User: The target is the HTH-type transcriptional regulator SAB2452 from Staphylococcus aureus: MRKDAIENRQRIEEIAHKLFDEEGVENISMNRIAKELGIGMGTLYRHFKDKSDLCFYVIQRDLNTFITQFKQIKDDYHSDYEVMKVSLDYLLQFKIDNKTLLHCIEAGNNKLRFYQSAFYQELFDFYYDLFKSDDDIFTKFKTDMLLQSLSTSVFAFQIEHRHISIEAYRNYLLNIYLDEVERND

The starting design is a 67-residue minibinder: SSSPPASGRPPTRAEREYSLEEARRLGLPYLIDLAEVLLERGSEEIYQDYNDLLAEYLQQQAEEQQQ

In silico complex, binder last:
Amino acid sequence: MRKDAIENRQRIEEIAHKLFDEEGVENISMNRIAKELGIGMGTLYRHFKDKSDLCFYVIQRDLNTFITQFKQIKDDYHSDYEVMKVSLDYLLQFKIDNKTLLHCIEAGNNKLRFYQSAFYQELFDFYYDLFKSDDDIFTKFKTDMLLQSLSTSVFAFQIEHRHISIEAYRNYLLNIYLDEVERND
Amino acid sequence: SSSPPASGRPPTRAEREYSLEEARRLGLPYLIDLAEVLLERGSEEIYQDYNDLLAEYLQQQAEEQQQ
Repeated sequence: MRKDAIENRQRIEEIAHKLFDEEGVENISMNRIAKELGIGMGTLYRHFKDKSDLCFYVIQRDLNTFITQFKQIKDDYHSDYEVMKVSLDYLLQFKIDNKTLLHCIEAGNNKLRFYQSAFYQELFDFYYDLFKSDDDIFTKFKTDMLLQSLSTSVFAFQIEHRHISIEAYRNYLLNIYLDEVERND
Repeated sequence: SSSPPASGRPPTRAEREYSLEEARRLGLPYLIDLAEVLLERGSEEIYQDYNDLLAEYLQQQAEEQQQ
């Protein structure tokens, strides 16, 4: 139906993803992407409203792949402690590997779009189910607070400004969000 | 008029229409193409890119007139 439009978007995704990975999102202009593709900037903007829109498009395959594997963790481990430890390690590594793209889609004017994303909802459901208790309001609040502490900007601040190792940060989150009975199990 | 737009706000319809008229007067296909998108969407980012390309062109013309 729109075969050539689909192929154009696939080419744009591949080139933009490569440039973003190699040089960082903030260092790549829409003009640079258009030049690498051999297309006019008007053509590029007909596909994507702005660079943020392109960031959402580019990372979507990575998000889908991550979530599929992330959700499997509950099946692979027996205790809430191991599930949380392994899932935090996996999520933090994903954020390191995709830092500039995730920072782009999580920041500023993109926050509402990100919080409404399937990715955010899947993370929320995963930890909400792990924390589930008789107090539903508290469980939602606890889950939201964990996810805020896992935002790319907060995580980066702790590593880069406070000089906390990734392993230490994960251990602090385990201590804050799991009680001692769960940790020993 | 050649008042620069205030940074950090979307261009008005009048500004977008002027940019398209300007691009057509210059006769540059790449600039016309971008100005058409600018008219339709009006984003601050597109307007900045249009003006950056225009400035590059005008600088090139000034340099060519020198020699």

Where do they meet?

Reply: All structures and binding effects here come from computed models of the complex, not from measurement. The binder's second and third helices lie against a mostly helical patch around target M41, Y45 and R46. Binder L34, V37, I46 and L53 supply nonpolar packing, while binder D33, R41, E45 and D49 add polar contacts. This is the first working design, and each candidate is compared with the working design it is made from.

User: What happens with D33N and S43H together?

Reply: Binder D33, in helix 2, forms a salt bridge with target R46, and binder S43, in a loop, grazes target K49. Predicted affinity falls, so neither substitution is kept. The candidate has no reliable placement on the target. Losing the charge that pairs with R46 is a plausible cause, but the two effects cannot be separated.

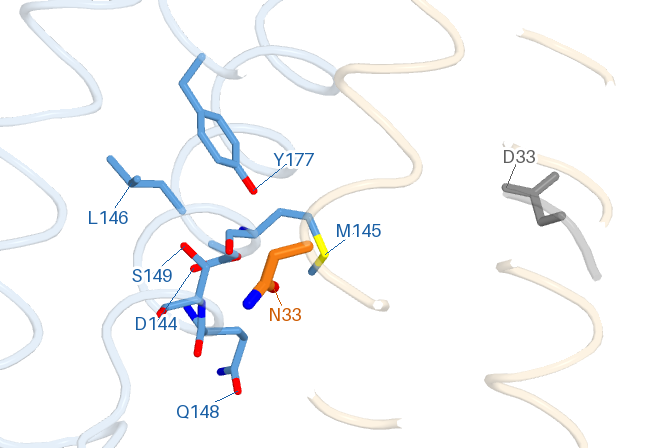
D33N is shown with the old binder overlaid on the new pose, the old side chain gray, the new one orange, and target residues including D144, M145 and Q148 blue. Dashes in these pictures mark polar contacts in a single prediction; only those that persist from model to model count as bonds in the text.

User: What about D49E?

Reply: Binder D49, in helix 3, rests against target M41 and Y45 and hydrogen-bonds to Y45. The substitution is predicted to weaken binding and is dropped. The new contacts are uncertain. Since glutamate keeps the charge, its extra length may be what fits poorly.

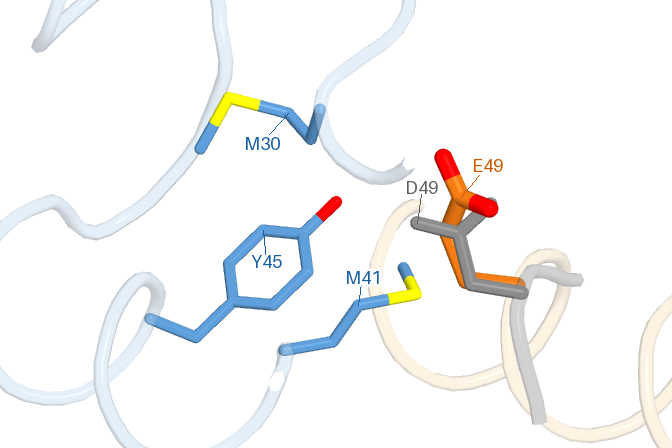
D49E is shown with target M30, M41 and Y45.

User: How does V37Y fare?

Reply: Binder V37, in helix 2, sits against target G42 and R46. With tyrosine, predicted affinity falls, so valine stays. No dependable pose emerges. Packing against a glycine brings a side chain close to the target's backbone, which probably leaves little room for a large ring.

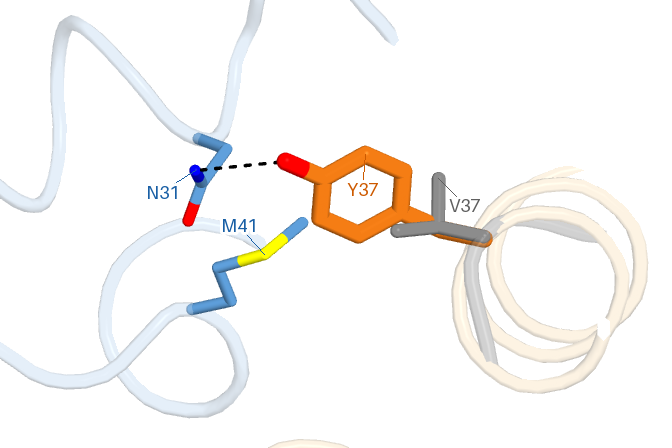
V37Y appears with target N31 and M41, the old binder overlaid on the new pose.

User: And D33E with R41V?

Reply: Binder D33 pairs with target R46. Binder R41, also in helix 2, lies against R46 and hydrogen-bonds to the backbone of target Y45 and R46. The pair is predicted to weaken binding and is set aside. The pose is too uncertain to read. A longer acid might misalign the salt bridge, and a valine side chain cannot hydrogen-bond, but neither is tested alone.

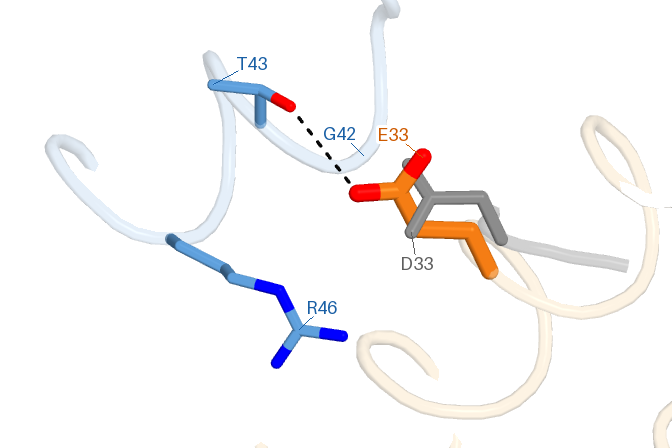
D33E is shown with target G42, T43 and R46.

User: What if those positions get D33W and R41F?

Reply: These replace the same salt bridge and backbone hydrogen bond partners with aromatic rings. Predicted affinity falls, and the working design stands. The binder's position is again unresolved. Every candidate that changes D33 fares worse, which suggests aspartate suits target R46, though each carries a second substitution.

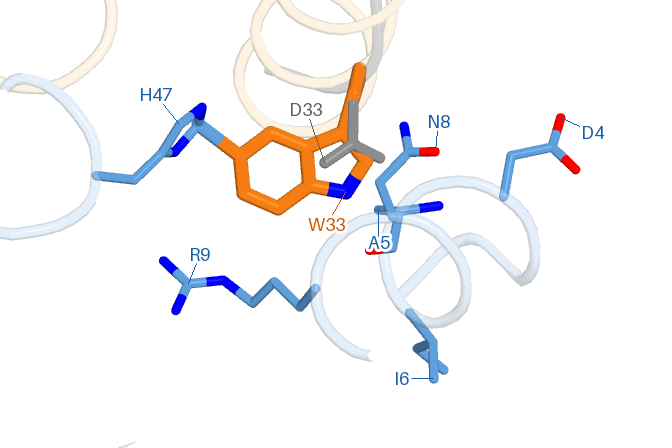
D33W appears with target residues including D4, R9 and H47, the old binder overlaid on the new pose.

User: What do R41I and L58Q do?

Reply: Binder R41 reaches the backbone of target Y45 and R46, whereas binder L58, in helix 3, has no lasting target contact. Predicted affinity is about the same, and the pair is not adopted. I41 only brushes target Y45, R46 and K49, Q58 stays out of contact, and binder D33 gains a hydrogen bond to the backbone of target G42. The arginine's hydrogen bonds seem dispensable, or else their loss is offset.

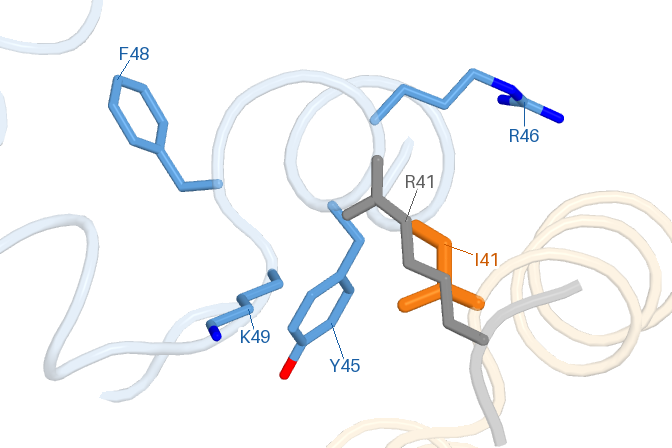
R41I is shown with target Y45, R46, F48 and K49.

User: What about D49G?

Reply: This removes the binder side chain that touches target M41 and hydrogen-bonds to Y45. Predicted binding hardly changes, and D49 stays. Glycine just grazes M41, binder L34 loses its packing against Y45, and binder E36 gains a salt bridge with target R46. That bridge may compensate for the losses.

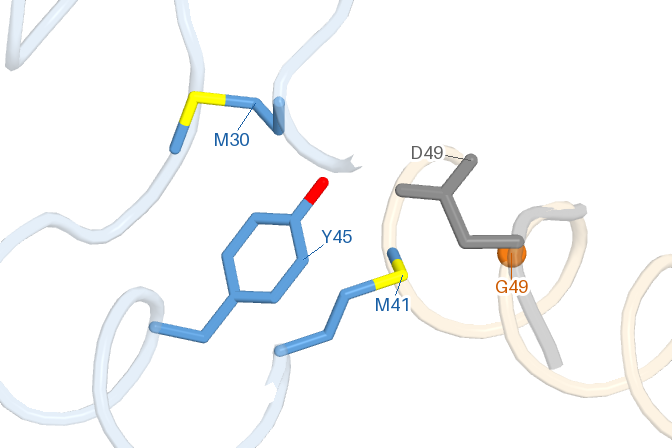
D49G is shown with target M30, M41 and Y45.

User: How about R13Q with R41Q?

Reply: Binder R13, in helix 1, has no consistent target partner, while binder R41 engages target Y45 and R46. Predicted affinity stays roughly level, so neither is carried forward. The placement is too doubtful for contacts to explain this.

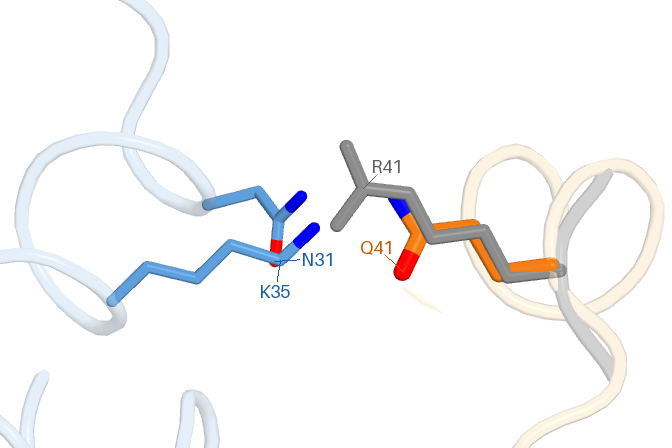
R41Q appears with target N31 and K35, the old binder overlaid on the new pose.

User: What comes of E45R and D49Y?

Reply: Binder E45, in helix 3, hydrogen-bonds to target Y45 and the backbone of K51, and lies against Y45 and the similarly charged D50. Binder D49 contacts target M41 and Y45. Together the substitutions are predicted to weaken binding, and both are discarded. No trustworthy pose results. Arginine could in principle pair with D50, but lost hydrogen bonds or crowding by the new tyrosine may outweigh that.

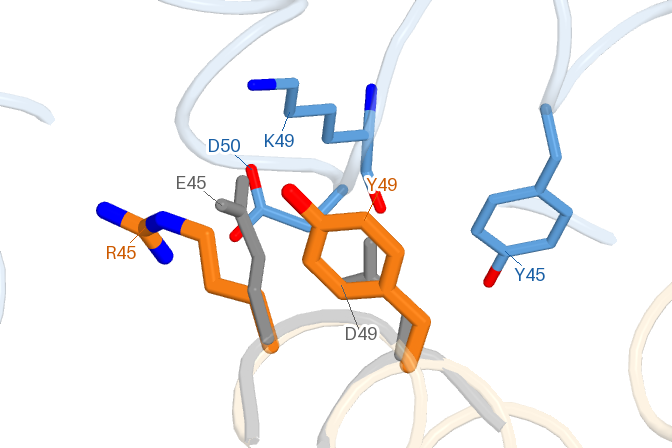
D49Y and E45R appear with target Y45, K49 and D50, the old binder overlaid on the new pose.

User: And E36D with R41Q?

Reply: Binder E36, in helix 2, lightly touches target R46, whose backbone binder R41 also reaches. There is little change in predicted affinity, and the starting sequence remains the working design. The new contacts are unclear, although the outcome fits a tolerant binder position 41.

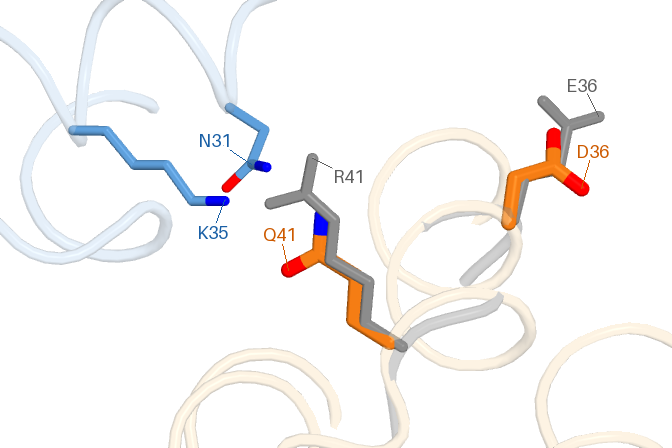
R41Q and E36D appear with target N31 and K35, the old binder overlaid on the new pose.

User: What does Q48R do?

Reply: Binder Q48, in helix 3, makes no stable contact with the target. Predicted affinity rises sharply, and this candidate becomes the working design. R48 makes no stable contact either, so the contacts do not explain the gain. One possibility is that a positive charge about a turn from binder E44 and E45 steadies this acidic stretch of helix.

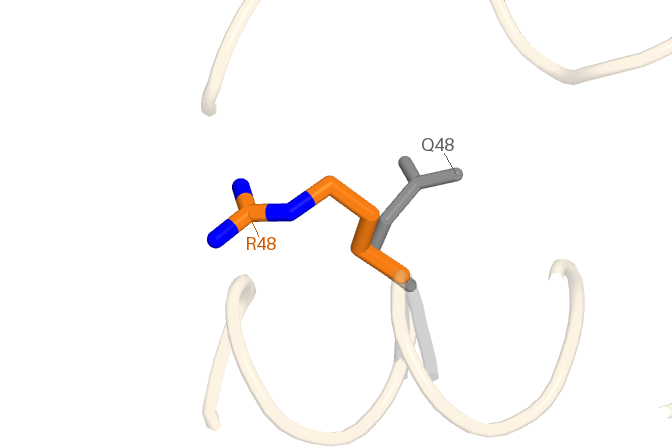
Q48R is shown, with no target residue near enough to draw.

User: What about E45I?

Reply: Binder E45 hydrogen-bonds to target Y45 and the K51 backbone, close to the negative D50. Isoleucine is predicted to weaken binding greatly, so glutamate stays. The model cannot place this candidate with confidence. Both isoleucine and the earlier arginine remove the like-charge pairing, yet neither side chain can accept a hydrogen bond, so those bonds probably matter more than the repulsion.

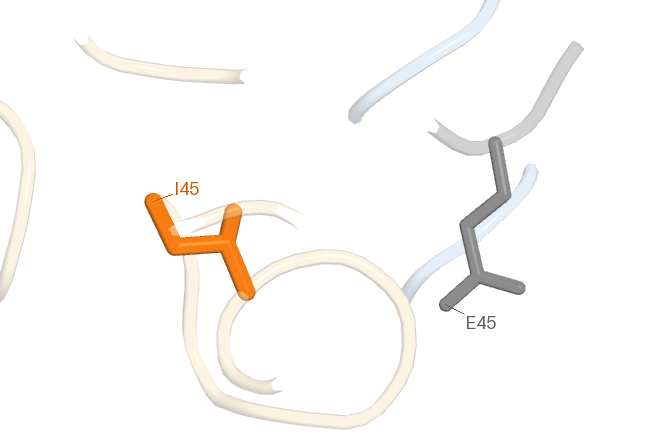
E45I appears with the old binder overlaid on the new pose and no target residue near enough to draw.

User: How does R41F do alone?

Reply: In the working design, binder R41 hydrogen-bonds to the backbone of target Y45. Predicted affinity is essentially unchanged, and the substitution is not kept. F41 merely skims Y45, again suggesting that the hydrogen bond adds little. It also points to D33W as the likelier problem in the earlier aromatic pair, though that candidate lacks Q48R.

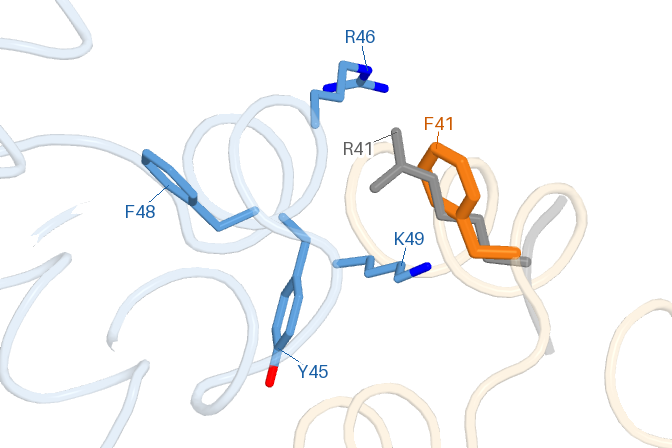
R41F is shown with target Y45, R46, F48 and K49.

User: And Q60E?

Reply: Binder Q60 lies late in helix 3, without a regular target contact. Predicted binding holds steady, leaving the working design as it is. E60 also finds no partner, which may be why the added charge matters so little.

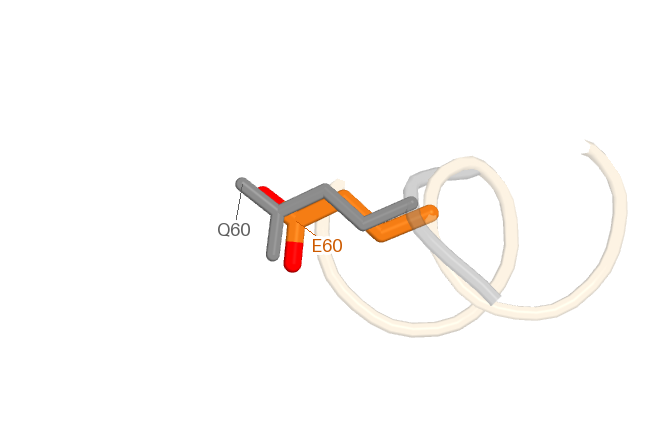
Q60E is shown, with no target residue within drawing range.

User: What does R41I do by itself?

Reply: It replaces the binder arginine that bonds to the backbone of target Y45. Predicted affinity rises slightly, and R41I joins Q48R in the working design. I41 makes glancing contact with target Y45 and K49. Removing a positive charge near K49 might help, but phenylalanine does that without a gain, and R41I with L58Q is neutral on the starting design. Any benefit seems to depend on shape and context.

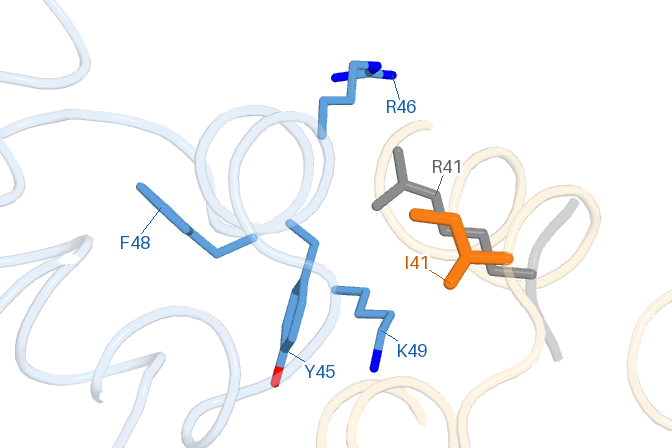
R41I is shown with target Y45, R46, F48 and K49.

User: What about R16M with Q60E?

Reply: Neither binder R16, in helix 1, nor binder Q60 holds a contact with the target. The pair is predicted to strengthen binding slightly, and both enter the working design. M16 and E60 also lack steady partners, so contacts offer no explanation. Both make the binder more negative, which might suit a site bearing target R46, K49 and K51. Q60E alone is neutral on an earlier working design, but R16M is not tested alone, so the gain belongs to the pair.

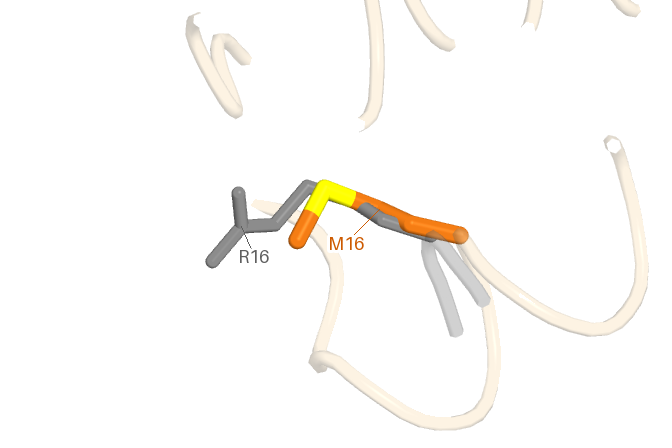
R16M is shown, with no target residue near enough to draw.

User: What happens with E64K?

Reply: Binder E64, near the end of helix 3, has no persistent target contact. Predicted affinity falls, and E64 is retained. K64 gains no partner, but elsewhere binder L34 and D49 lose their packing against target Y45, and binder E45 loses its hydrogen bond to the target K51 backbone. Those losses may account for the fall, though how the charge reversal produces them is unclear.

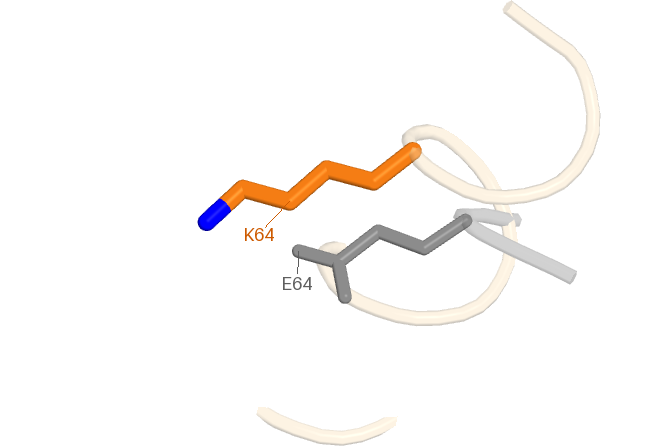
E64K is shown, with no target residue within drawing range.

User: And S19A?

Reply: Binder S19, in helix 1, does not steadily touch the target. Predicted affinity barely moves, so serine stays. A19 is likewise out of contact. Binder S2 now rests against target N27, and binder E45 against target K51, but these additions apparently contribute little.

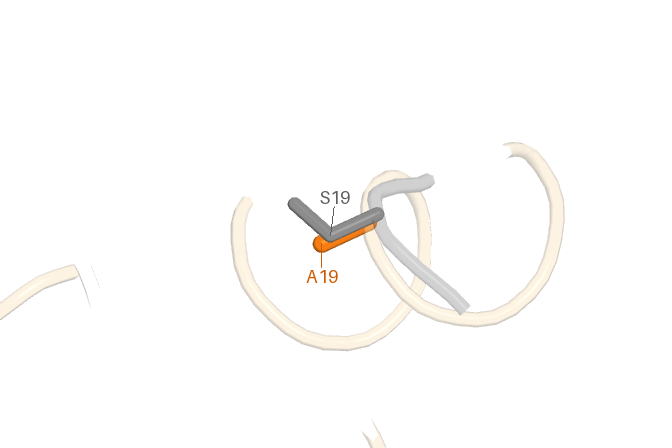
S19A is shown, with no target residue near enough to draw.

User: Which design is best overall?

Reply: The predictions favor the one carrying R16M, R41I, Q48R and Q60E: SSSPPASGRPPTRAEMEYSLEEARRLGLPYLIDLAEVLLEIGSEEIYRDYNDLLAEYLQEQAEEQQQ

Its predicted affinity is far above that of the start, with the largest step coming from Q48R. The interface is modelled with moderate confidence. Of the substituted residues, only I41 sits in it, here packing against target K49.

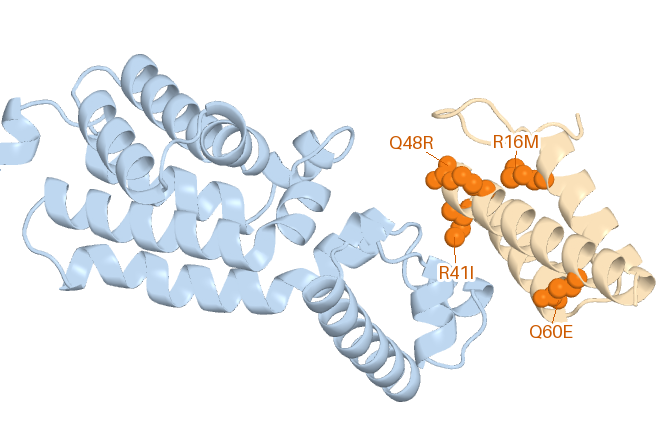
The whole final complex is shown with the target pale blue, the binder pale orange, and side chains that differ from the start as orange spheres.

User: So what does this target want from a binder?

Reply: The predictions favor nonpolar packing flanked by well-placed acids. Binder L34, I46 and L53 cover target M41 and Y45, though no candidate tests alternatives there, and a compact V37 fits against target G42 and R46. Glutamate at binder position 45 has the clearest support, bonding to target Y45 and the K51 backbone. Aspartate appears suited to binder position 33, opposite target R46. Binder position 49 favors something small, either aspartate or glycine, while position 41 is permissive, with a slight edge for isoleucine.

Outside the direct contacts, the predictions strongly favor binder R48 and mildly favor M16 with E60. They argue against replacing binder E45, putting a bulky ring at 37, lengthening the side chain at 49, reversing the charge at 64 and, less certainly, changing D33.